Side-chain changes in a minibinder against a bacterial YbhB/YbcL family protein

The target is a bacterial YbhB/YbcL family Raf kinase inhibitor-like protein.

Target sequence: MFTKKALACLLVAGGLSLSAQAMTLSSPSVDNGKSLQNVQIFNGWGCTGQNKSPALTWSDVPAGTKSFAVTMYDPDAPTGSGWWHWMMIDIPASVHSLAQNVGEKESRDLPKGAIQLRNDFGYNGFGGACPPPGAKPHNYQITVYALNVAKLDIPAHASPAYAGYFILQHKIGEARLTAPTNMR

Starting binder sequence: VSESDDERFDRFFEKFENSADPQETVREFFEEFDADGNGEVDPEIEEEFFRRFDEQMARQRRRAQ

Predicted structure:
């Protein structure tokens, strides 16, 4: 039995034409390689941030993209499985941006058809960063995934690891901002 | 809920890991164990499923490096 991995997109050096472009992701409030600002810090658990999801814009979307997922994930959380701060799925292929704070709990401003899944704080929406005081920086990853299906058919209360599994099964492209952040 | 939880989930994961359609395999699991009688999945079974799924993924991640 061979590996069950989906098709891998292969980059073509020299910029020749056949659609293997790398996605890009940017945010006015998140700079790749720099610490998260207070706006994306959690409000609770001893943190006093604004708890607002970042505004995001992405481009250079692979051919065959039928939807997007957006996540924020802390792989350095000492839980054995990291910490999923935010998971939004079923974002229409026509949508290439999210406004700041669209990820609030019970948001009514989601892209049509998009849903938010349970994060590791236990609610459906965005939960900002709150690394332990004095800890080494945690490498918070904000990722957009281009998916080859229009809908993931994931229950809204599914565990984040379950949702992550099916996001990766359908991924045909990704772009990521990494924000090493500590609180002190 | 007559079989042990361990037997139920072992059978599921064996099938899931070899499935050409993993989401169909999940759907079939819940259809076999509809304990509510109204076509909805028992919330206790759903929570146990996700807990065990998370454990399985964490175990596989450790082995795969």
């Amino acid at each position: 039995m061979f590996t069950k991995k989906a098709l891998a997109c292969l980059l073509v050096a020299g910029g020749l034409s056949l659609s293997a472009q790398a996605m890009t992701l940017s945010s006015p409030s998140v700079d790749n390689g720099k610490s998260l600002q207070n706006v994306q810090i959690f409000n609770g658990w001893g943190c006093t941030g604004q708890n607002k999801s970042p505004a995001l814009t992405w481009s250079d979307v692979p051919a065959g993209t039928k939807s997007f997922a957006v996540t924020m994930y802390d792989p350095d959380a000492p839980t054995g499985s990291g910490w999923w701060h935010w998971m939004m799925i079923d974002i229409p292929a026509s949508v290439h941006s999210l406004a700041q704070n669209v990820g609030e709990k019970e948001s009514r401003d989601l892209p049509k058809g998009a849903i938010q899944l349970r994060n590791d704080f236990g609610y459906n929406g965005f939960g900002g960063a709150c690394p332990p005081p004095g800890a080494k920086p945690h490498n918070y990853q904000i990722t957009v995934y281009a998916l080859n299906v229009a809908k993931l058919d994931i229950p809204a209360h599914a565990s984040p690891a379950y949702a992550g599994y099916f996001i990766l099964q359908h991924k045909i492209g990704e772009a990521r901002l990494t924000a090493p952040t500590n609180m002190r | 809920v007559s079989e042990s939880d361990d037997e139920r989930f072992d059978r599921f994961f064996e099938k899931f890991e070899n499935s050409a359609d993993p989401q169909e395999t999940v759907r079939e699991f819940f259809e076999e164990f509809d304990a509510d009688g109204n076509g909805e999945v028992d919330p206790e079974i759903e929570e146990e499923f996700f807990r065990r799924f998370d454990e399985q993924m964490a175990r596989q991640r450790r082995r795969a490096q």

All structures and outcomes described here are computed predictions, not measurements.

1. The first step changes binder glutamate 17 to asparagine, asparagine 18 to aspartate, and glutamates 46 and 47 to phenylalanine. Predicted binding is reduced. Of the four original residues, only Glu46 in helix 3 reaches the target, grazing His157. The variant cannot be placed reliably, so the cause is uncertain, and the starting design remains the running best.

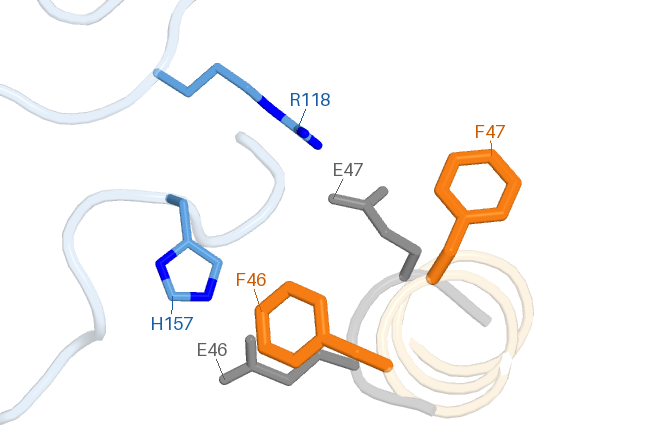
Glutamates 46 and 47 to phenylalanine, overlaid on the earlier pose near target Arg118 and His157, with old side chains gray, new ones orange and target residues blue. Dashes in these pictures mark polar contacts in a single prediction; the text goes by what most predictions agree on, which may be fewer bonds.

2. Changing arginine 61 to serine in helix 3 leaves predicted binding essentially unchanged. The arginine only brushes target Gly80 and Ser81, and the shorter serine makes no lasting contact, suggesting that this touch contributes little. Arg61 stays.

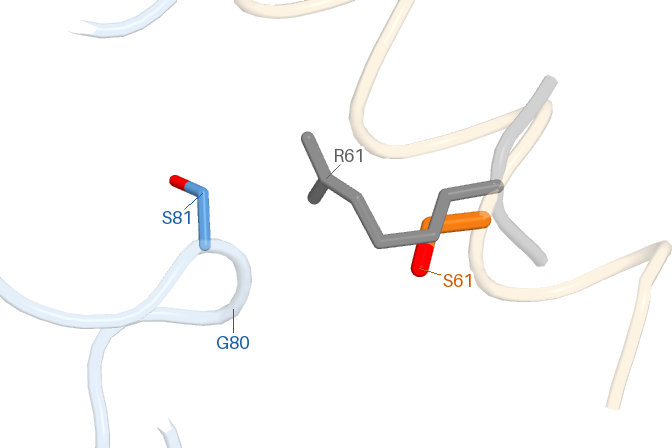
Arginine 61 to serine, beside target Gly80 and Ser81.

3. With asparagine 18 to isoleucine, phenylalanine 50 to leucine, phenylalanine 53 to serine and methionine 57 to lysine, the design ranks worse. In the running best, helix 3 lays Phe50 against target His157, Ala158, Ser159 and Tyr162, Phe53 against Tyr162 and Tyr165, and Met57 against Tyr165. The variant's pose is uncertain, but losing two rings and adding a charge plausibly spoils this hydrophobic face.

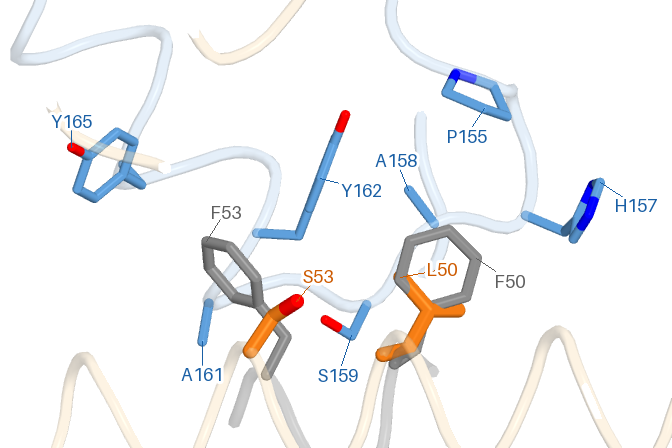
Phenylalanine 50 to leucine and phenylalanine 53 to serine, overlaid on the earlier pose near target Ser159, Tyr162 and Tyr165.

4. Phenylalanine 49 to isoleucine and aspartate 54 to leucine, both in helix 3, are together predicted to weaken binding. Phe49 rests against target Tyr162, while Asp54 hydrogen-bonds to Ser159 and touches Ala161. Leucine's side chain cannot form that bond and isoleucine lacks a ring, so either may be responsible; no dependable pose emerges.

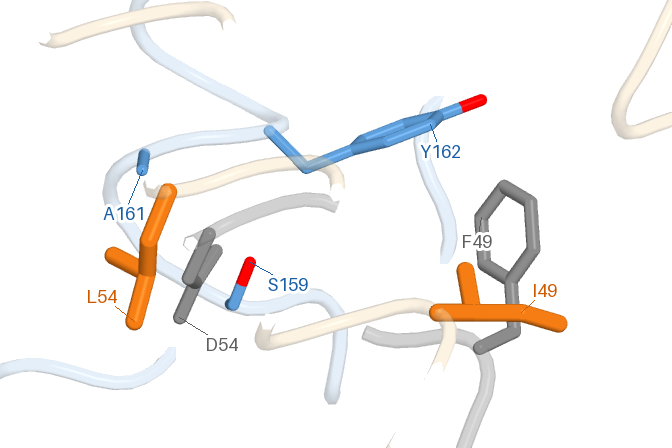
Aspartate 54 to leucine and phenylalanine 49 to isoleucine, overlaid on the earlier pose near target Ser159, Ala161 and Tyr162.

5. When phenylalanine 50 alone changes to tyrosine, predicted affinity increases. The ring keeps its contacts with target Ala158, Ser159 and Tyr162 but leaves His157, which now hydrogen-bonds to binder Glu46. A hydroxyl may suit the partly polar edge of this target loop, although it forms no identified hydrogen bond itself. Tyr50 is carried forward.

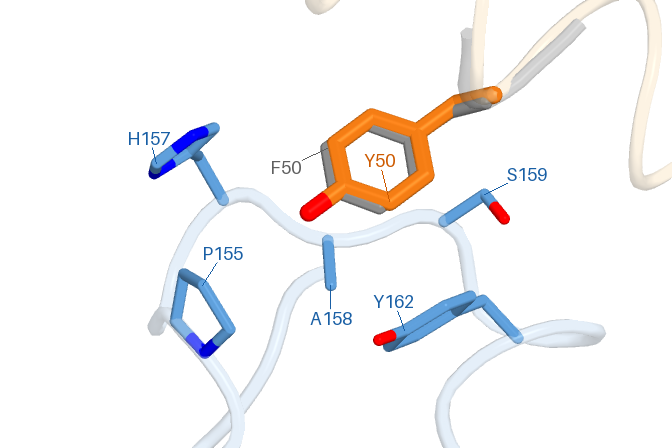
Phenylalanine 50 to tyrosine, beside target His157, Ala158, Ser159 and Tyr162.

6. Glutamate 46 to tyrosine, combined with tyrosine 50 back to phenylalanine, sharply reduces predicted binding. The pair undoes the previous gain and removes the carboxylate that bonds to target His157. With no trustworthy pose, the cost of that bond can only be inferred.

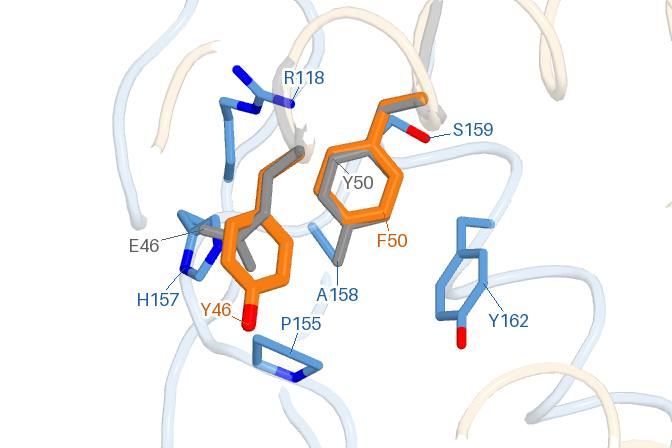
Tyrosine 50 to phenylalanine and glutamate 46 to tyrosine, overlaid on the earlier pose near target Arg118, His157 and Tyr162.

7. A variant with phenylalanine 16 to leucine and phenylalanine 49 to methionine underperforms in silico. Phe16, in helix 1, lies against target Tyr165 and Phe166, and Phe49 against Tyr162. Both replacements stay hydrophobic, hinting that ring size or shape matters at one site or both, though the new arrangement is unresolved.

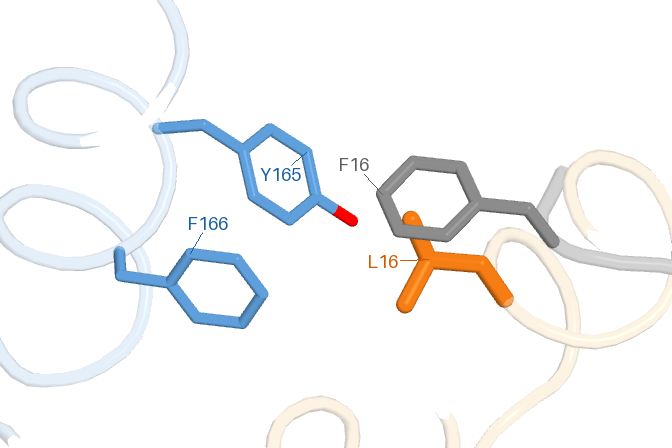
Phenylalanine 16 to leucine, near target Tyr165 and Phe166.

8. Glutamine 56 to phenylalanine and methionine 57 to isoleucine, neighbours in helix 3, greatly improve predicted binding. Position 56 has no stable target contact before or after, and Ile57 meets target Tyr165 as methionine did. The stiffer, branched isoleucine may fit that ring better, or Phe56 may support the binder's fold, but the contacts do not settle this. Both changes enter the running best.

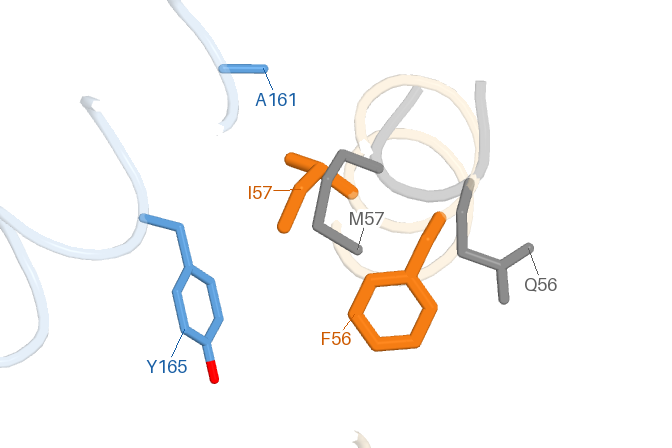
Methionine 57 to isoleucine and glutamine 56 to phenylalanine, near target Ala161 and Tyr165.

9. This step changes proline 22 to threonine, phenylalanine 53 to tyrosine, aspartate 54 to alanine and isoleucine 57 to threonine, and the design ranks much worse. Pro22 in helix 2 contacts target Phe166, while Phe53 and Ile57 cover Tyr165. The variant lacks a reliable placement, but it adds hydroxyls to all three nonpolar positions and removes Asp54's bond to target Ser159, any of which could hurt.

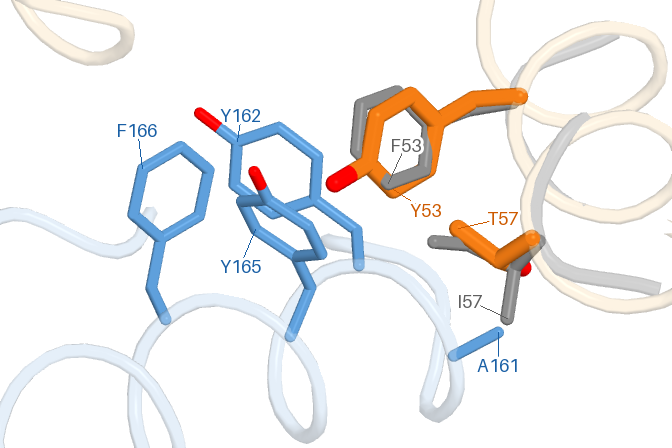
Phenylalanine 53 to tyrosine and isoleucine 57 to threonine, overlaid on the earlier pose near target Tyr162, Tyr165 and Phe166.

10. After phenylalanine 16 to tyrosine, glutamate 46 to glutamine, phenylalanine 49 to tryptophan and aspartate 54 to serine, predicted affinity decreases steeply. The acids that bond to target His157 and Ser159 become neutral, and the rings facing target Tyr162, Tyr165 and Phe166 grow. Crowding or weaker hydrogen bonds are possible, but the complex is too uncertain to tell.

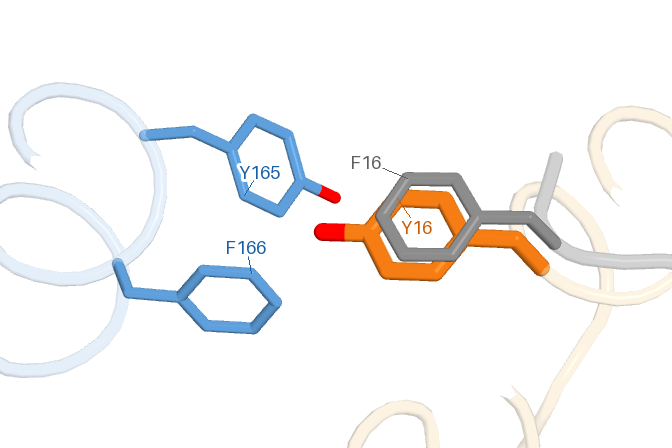
Phenylalanine 16 to tyrosine, overlaid on the earlier pose near target Tyr165 and Phe166.

11. Glutamate 46 to lysine, phenylalanine 49 to arginine, tyrosine 50 to glutamate and phenylalanine 53 to tryptophan are predicted to weaken binding severely. Two of the rings around target Tyr162 become charged, the third enlarges, and the partner of target His157 reverses its charge. No convincing pose remains, perhaps because burying charges against an aromatic surface is costly.

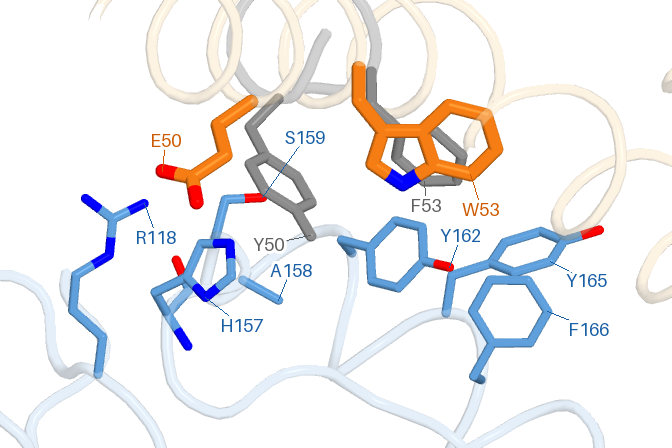
Phenylalanine 53 to tryptophan and tyrosine 50 to glutamate, overlaid on the earlier pose near target His157, Tyr162 and Tyr165.

12. With glutamine 23 to proline, threonine 25 to leucine, aspartate 42 to proline and isoleucine 57 to methionine, the design underperforms badly in silico. Gln23 hydrogen-bonds to the backbone of target Asp153 and touches Phe166; proline cannot donate that bond and may distort helix 2. Thr25 and Asp42 have no regular target partners, but Ile57 is also lost from target Tyr165, and the poorly defined pose leaves the cause open.

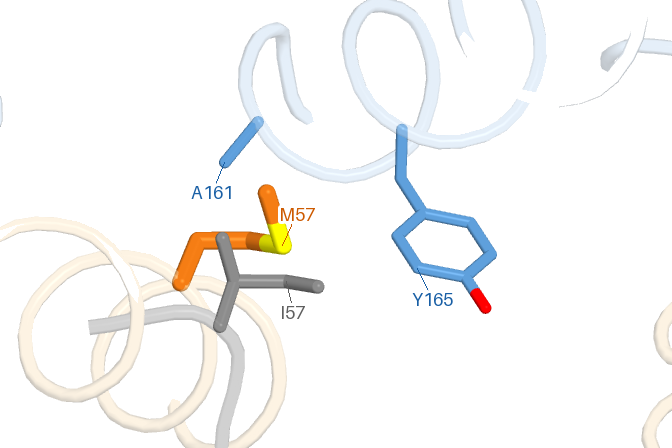
Isoleucine 57 to methionine, near target Ala161 and Tyr165.

13. The changes tyrosine 50 to phenylalanine, phenylalanine 56 to glutamate, isoleucine 57 to methionine and arginine 62 to alanine greatly reduce predicted binding. Yet Phe50 keeps the tyrosine's partners and adds target Pro155 and His157, Met57 still meets target Tyr165, and positions 56 and 62 stay off the interface. The contacts do not explain the loss, which is consistent with giving up the gains of steps 5 and 8.

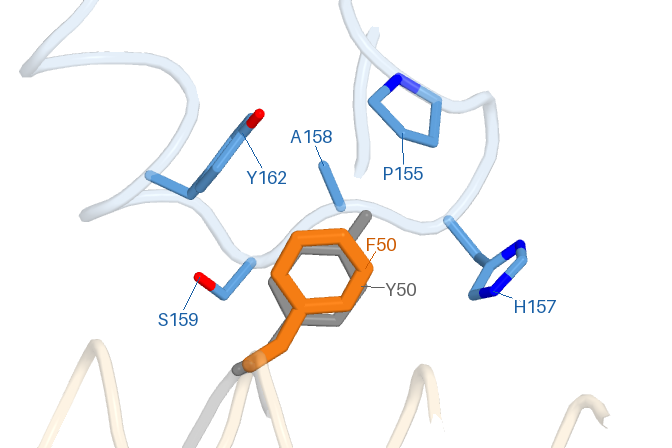
Tyrosine 50 to phenylalanine, beside target Pro155, His157, Ser159 and Tyr162.

14. Phenylalanine 16 to asparagine, phenylalanine 49 to valine, isoleucine 57 to glycine and arginine 61 to methionine yield a design that ranks far worse. The first three strip nonpolar bulk from target Tyr162, Tyr165 and Phe166, and glycine may also loosen helix 3. Arg61 only skims target Tyr73, so it seems a less likely cause, although the variant's position is undetermined.

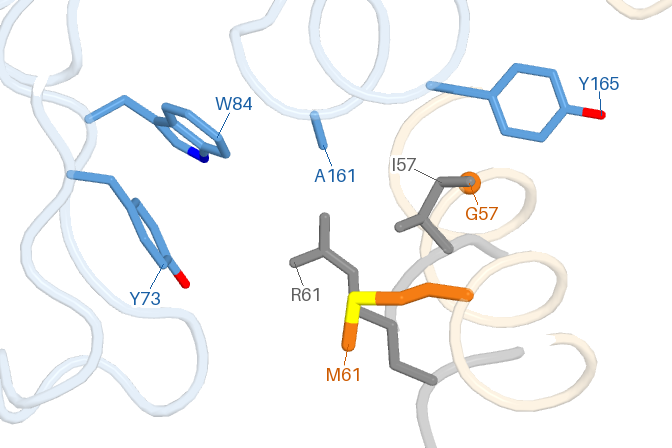
Arginine 61 to methionine and isoleucine 57 to glycine, overlaid on the earlier pose near target Tyr73, Ala161 and Tyr165.

15. On changing tyrosine 50 to methionine and isoleucine 57 to glutamate, predicted affinity falls substantially. A flexible chain replaces the ring beside target Ala158, Ser159 and Tyr162, and a charge replaces the hydrocarbon against Tyr165. Either could fit poorly, and the prediction offers no secure pose.

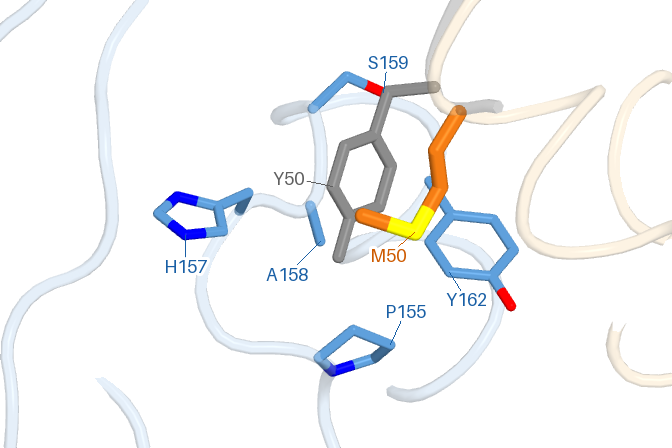
Tyrosine 50 to methionine, near target Ala158, Ser159 and Tyr162.

16. Proline 22 to tryptophan, glutamate 46 to asparagine, phenylalanine 49 to valine and phenylalanine 53 to leucine together lower predicted binding by a wide margin. The residues against target Tyr162 shrink, the one against Phe166 becomes much bulkier, and the partner of His157 is shortened and neutralised. A mismatch in shape is plausible, but the docking is again unreliable.

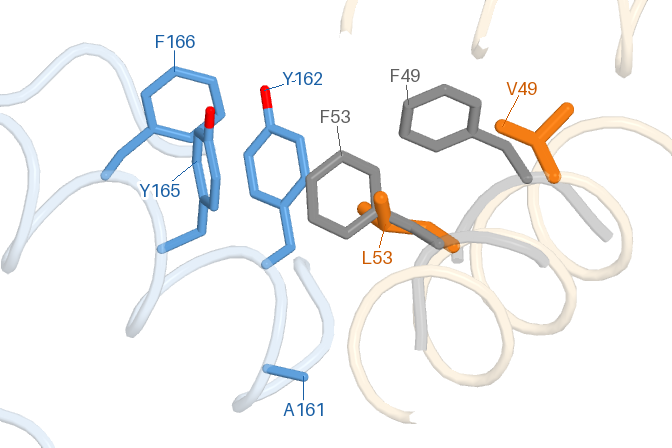
Phenylalanine 53 to leucine and phenylalanine 49 to valine, overlaid on the earlier pose near target Tyr162 and Tyr165.

17. With serine 19 to proline, phenylalanine 33 to leucine, alanine 35 to glutamate and alanine 58 to valine, the design outperforms the running best in silico. Val58 in helix 3 reaches target Ser81, which alanine did not, and Pro19 in a loop lightly touches target Tyr165. Binder Pro22 also gains Tyr165, while Phe16 loses Phe166; positions 33 and 35 remain off the interface. The added packing may help, but no change is isolated, and all four are kept.

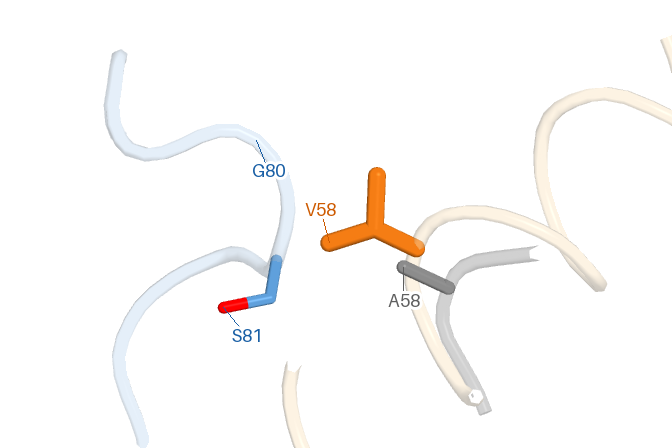
Alanine 58 to valine, beside target Gly80 and Ser81.

18. Glutamate 31 to alanine in helix 2 and isoleucine 45 to valine in helix 3 leave predicted binding about the same. Neither position engages the target before or after, which probably explains the tolerance. The changes are not retained.

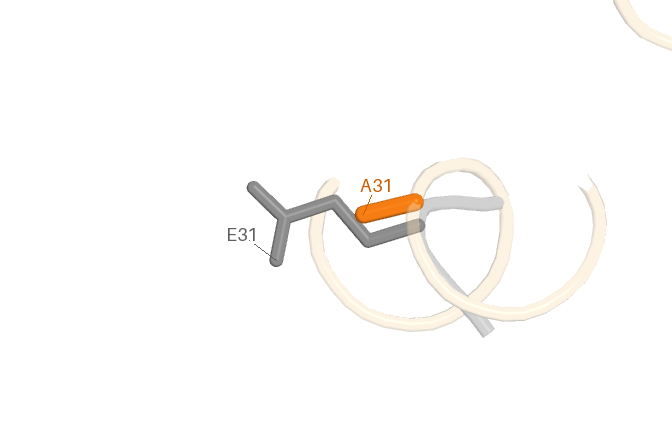
Glutamate 31 to alanine, with no target residue close enough to be drawn.

The best design overall comes from step 17. It carries Pro19, Leu33, Glu35, Tyr50, Phe56, Ile57 and Val58, ranks far better than the start, and has a confidently predicted interface.

Final binder sequence: VSESDDERFDRFFEKFENPADPQETVREFFEELDEDGNGEVDPEIEEEFYRRFDEFIVRQRRRAQ

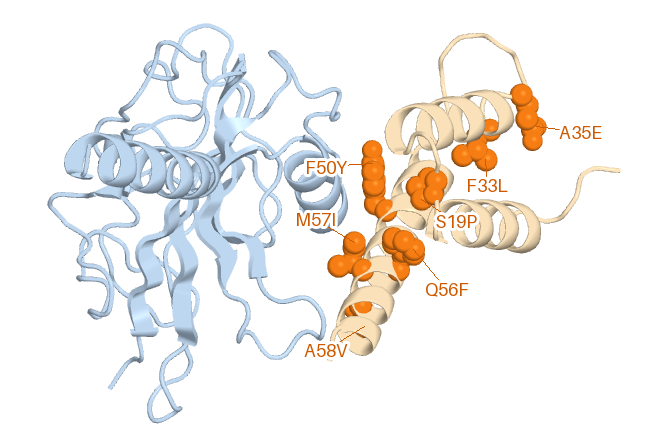
The final complex, with the target pale blue, the binder pale orange and side chains that differ from the start as orange spheres.

The predictions favor a hydrophobic face covering target Tyr162, Tyr165 and Phe166. The binder supplies it with phenylalanines at 16, 49 and 53, compact nonpolar residues at 22 and 26, and isoleucine at 57, which meets target Ala161 and Tyr165 and arrived together with Phe56. Tyrosine at 50, against target Ala158, Ser159 and Tyr162, is the only improvement traced to a single change. Valine at 58 extends the face to target Ser81.

Around this core, the favored design has polar partners for the target: Gln23 for the Asp153 backbone, Glu46 for His157, Glu47 in a salt bridge with Arg118, and Asp54 for Ser159. Binder Arg61 ends up hydrogen-bonded to target Tyr73 and the Ser81 backbone, though serine was tolerated there earlier. The predictions disfavor adding charge to the hydrophobic face, shrinking or enlarging the rings at 16, 49 and 53, and replacing the acids at 46 and 54. These cautions rest on combined changes, mostly with uncertain poses, so they apply more firmly to the face as a whole than to any one position.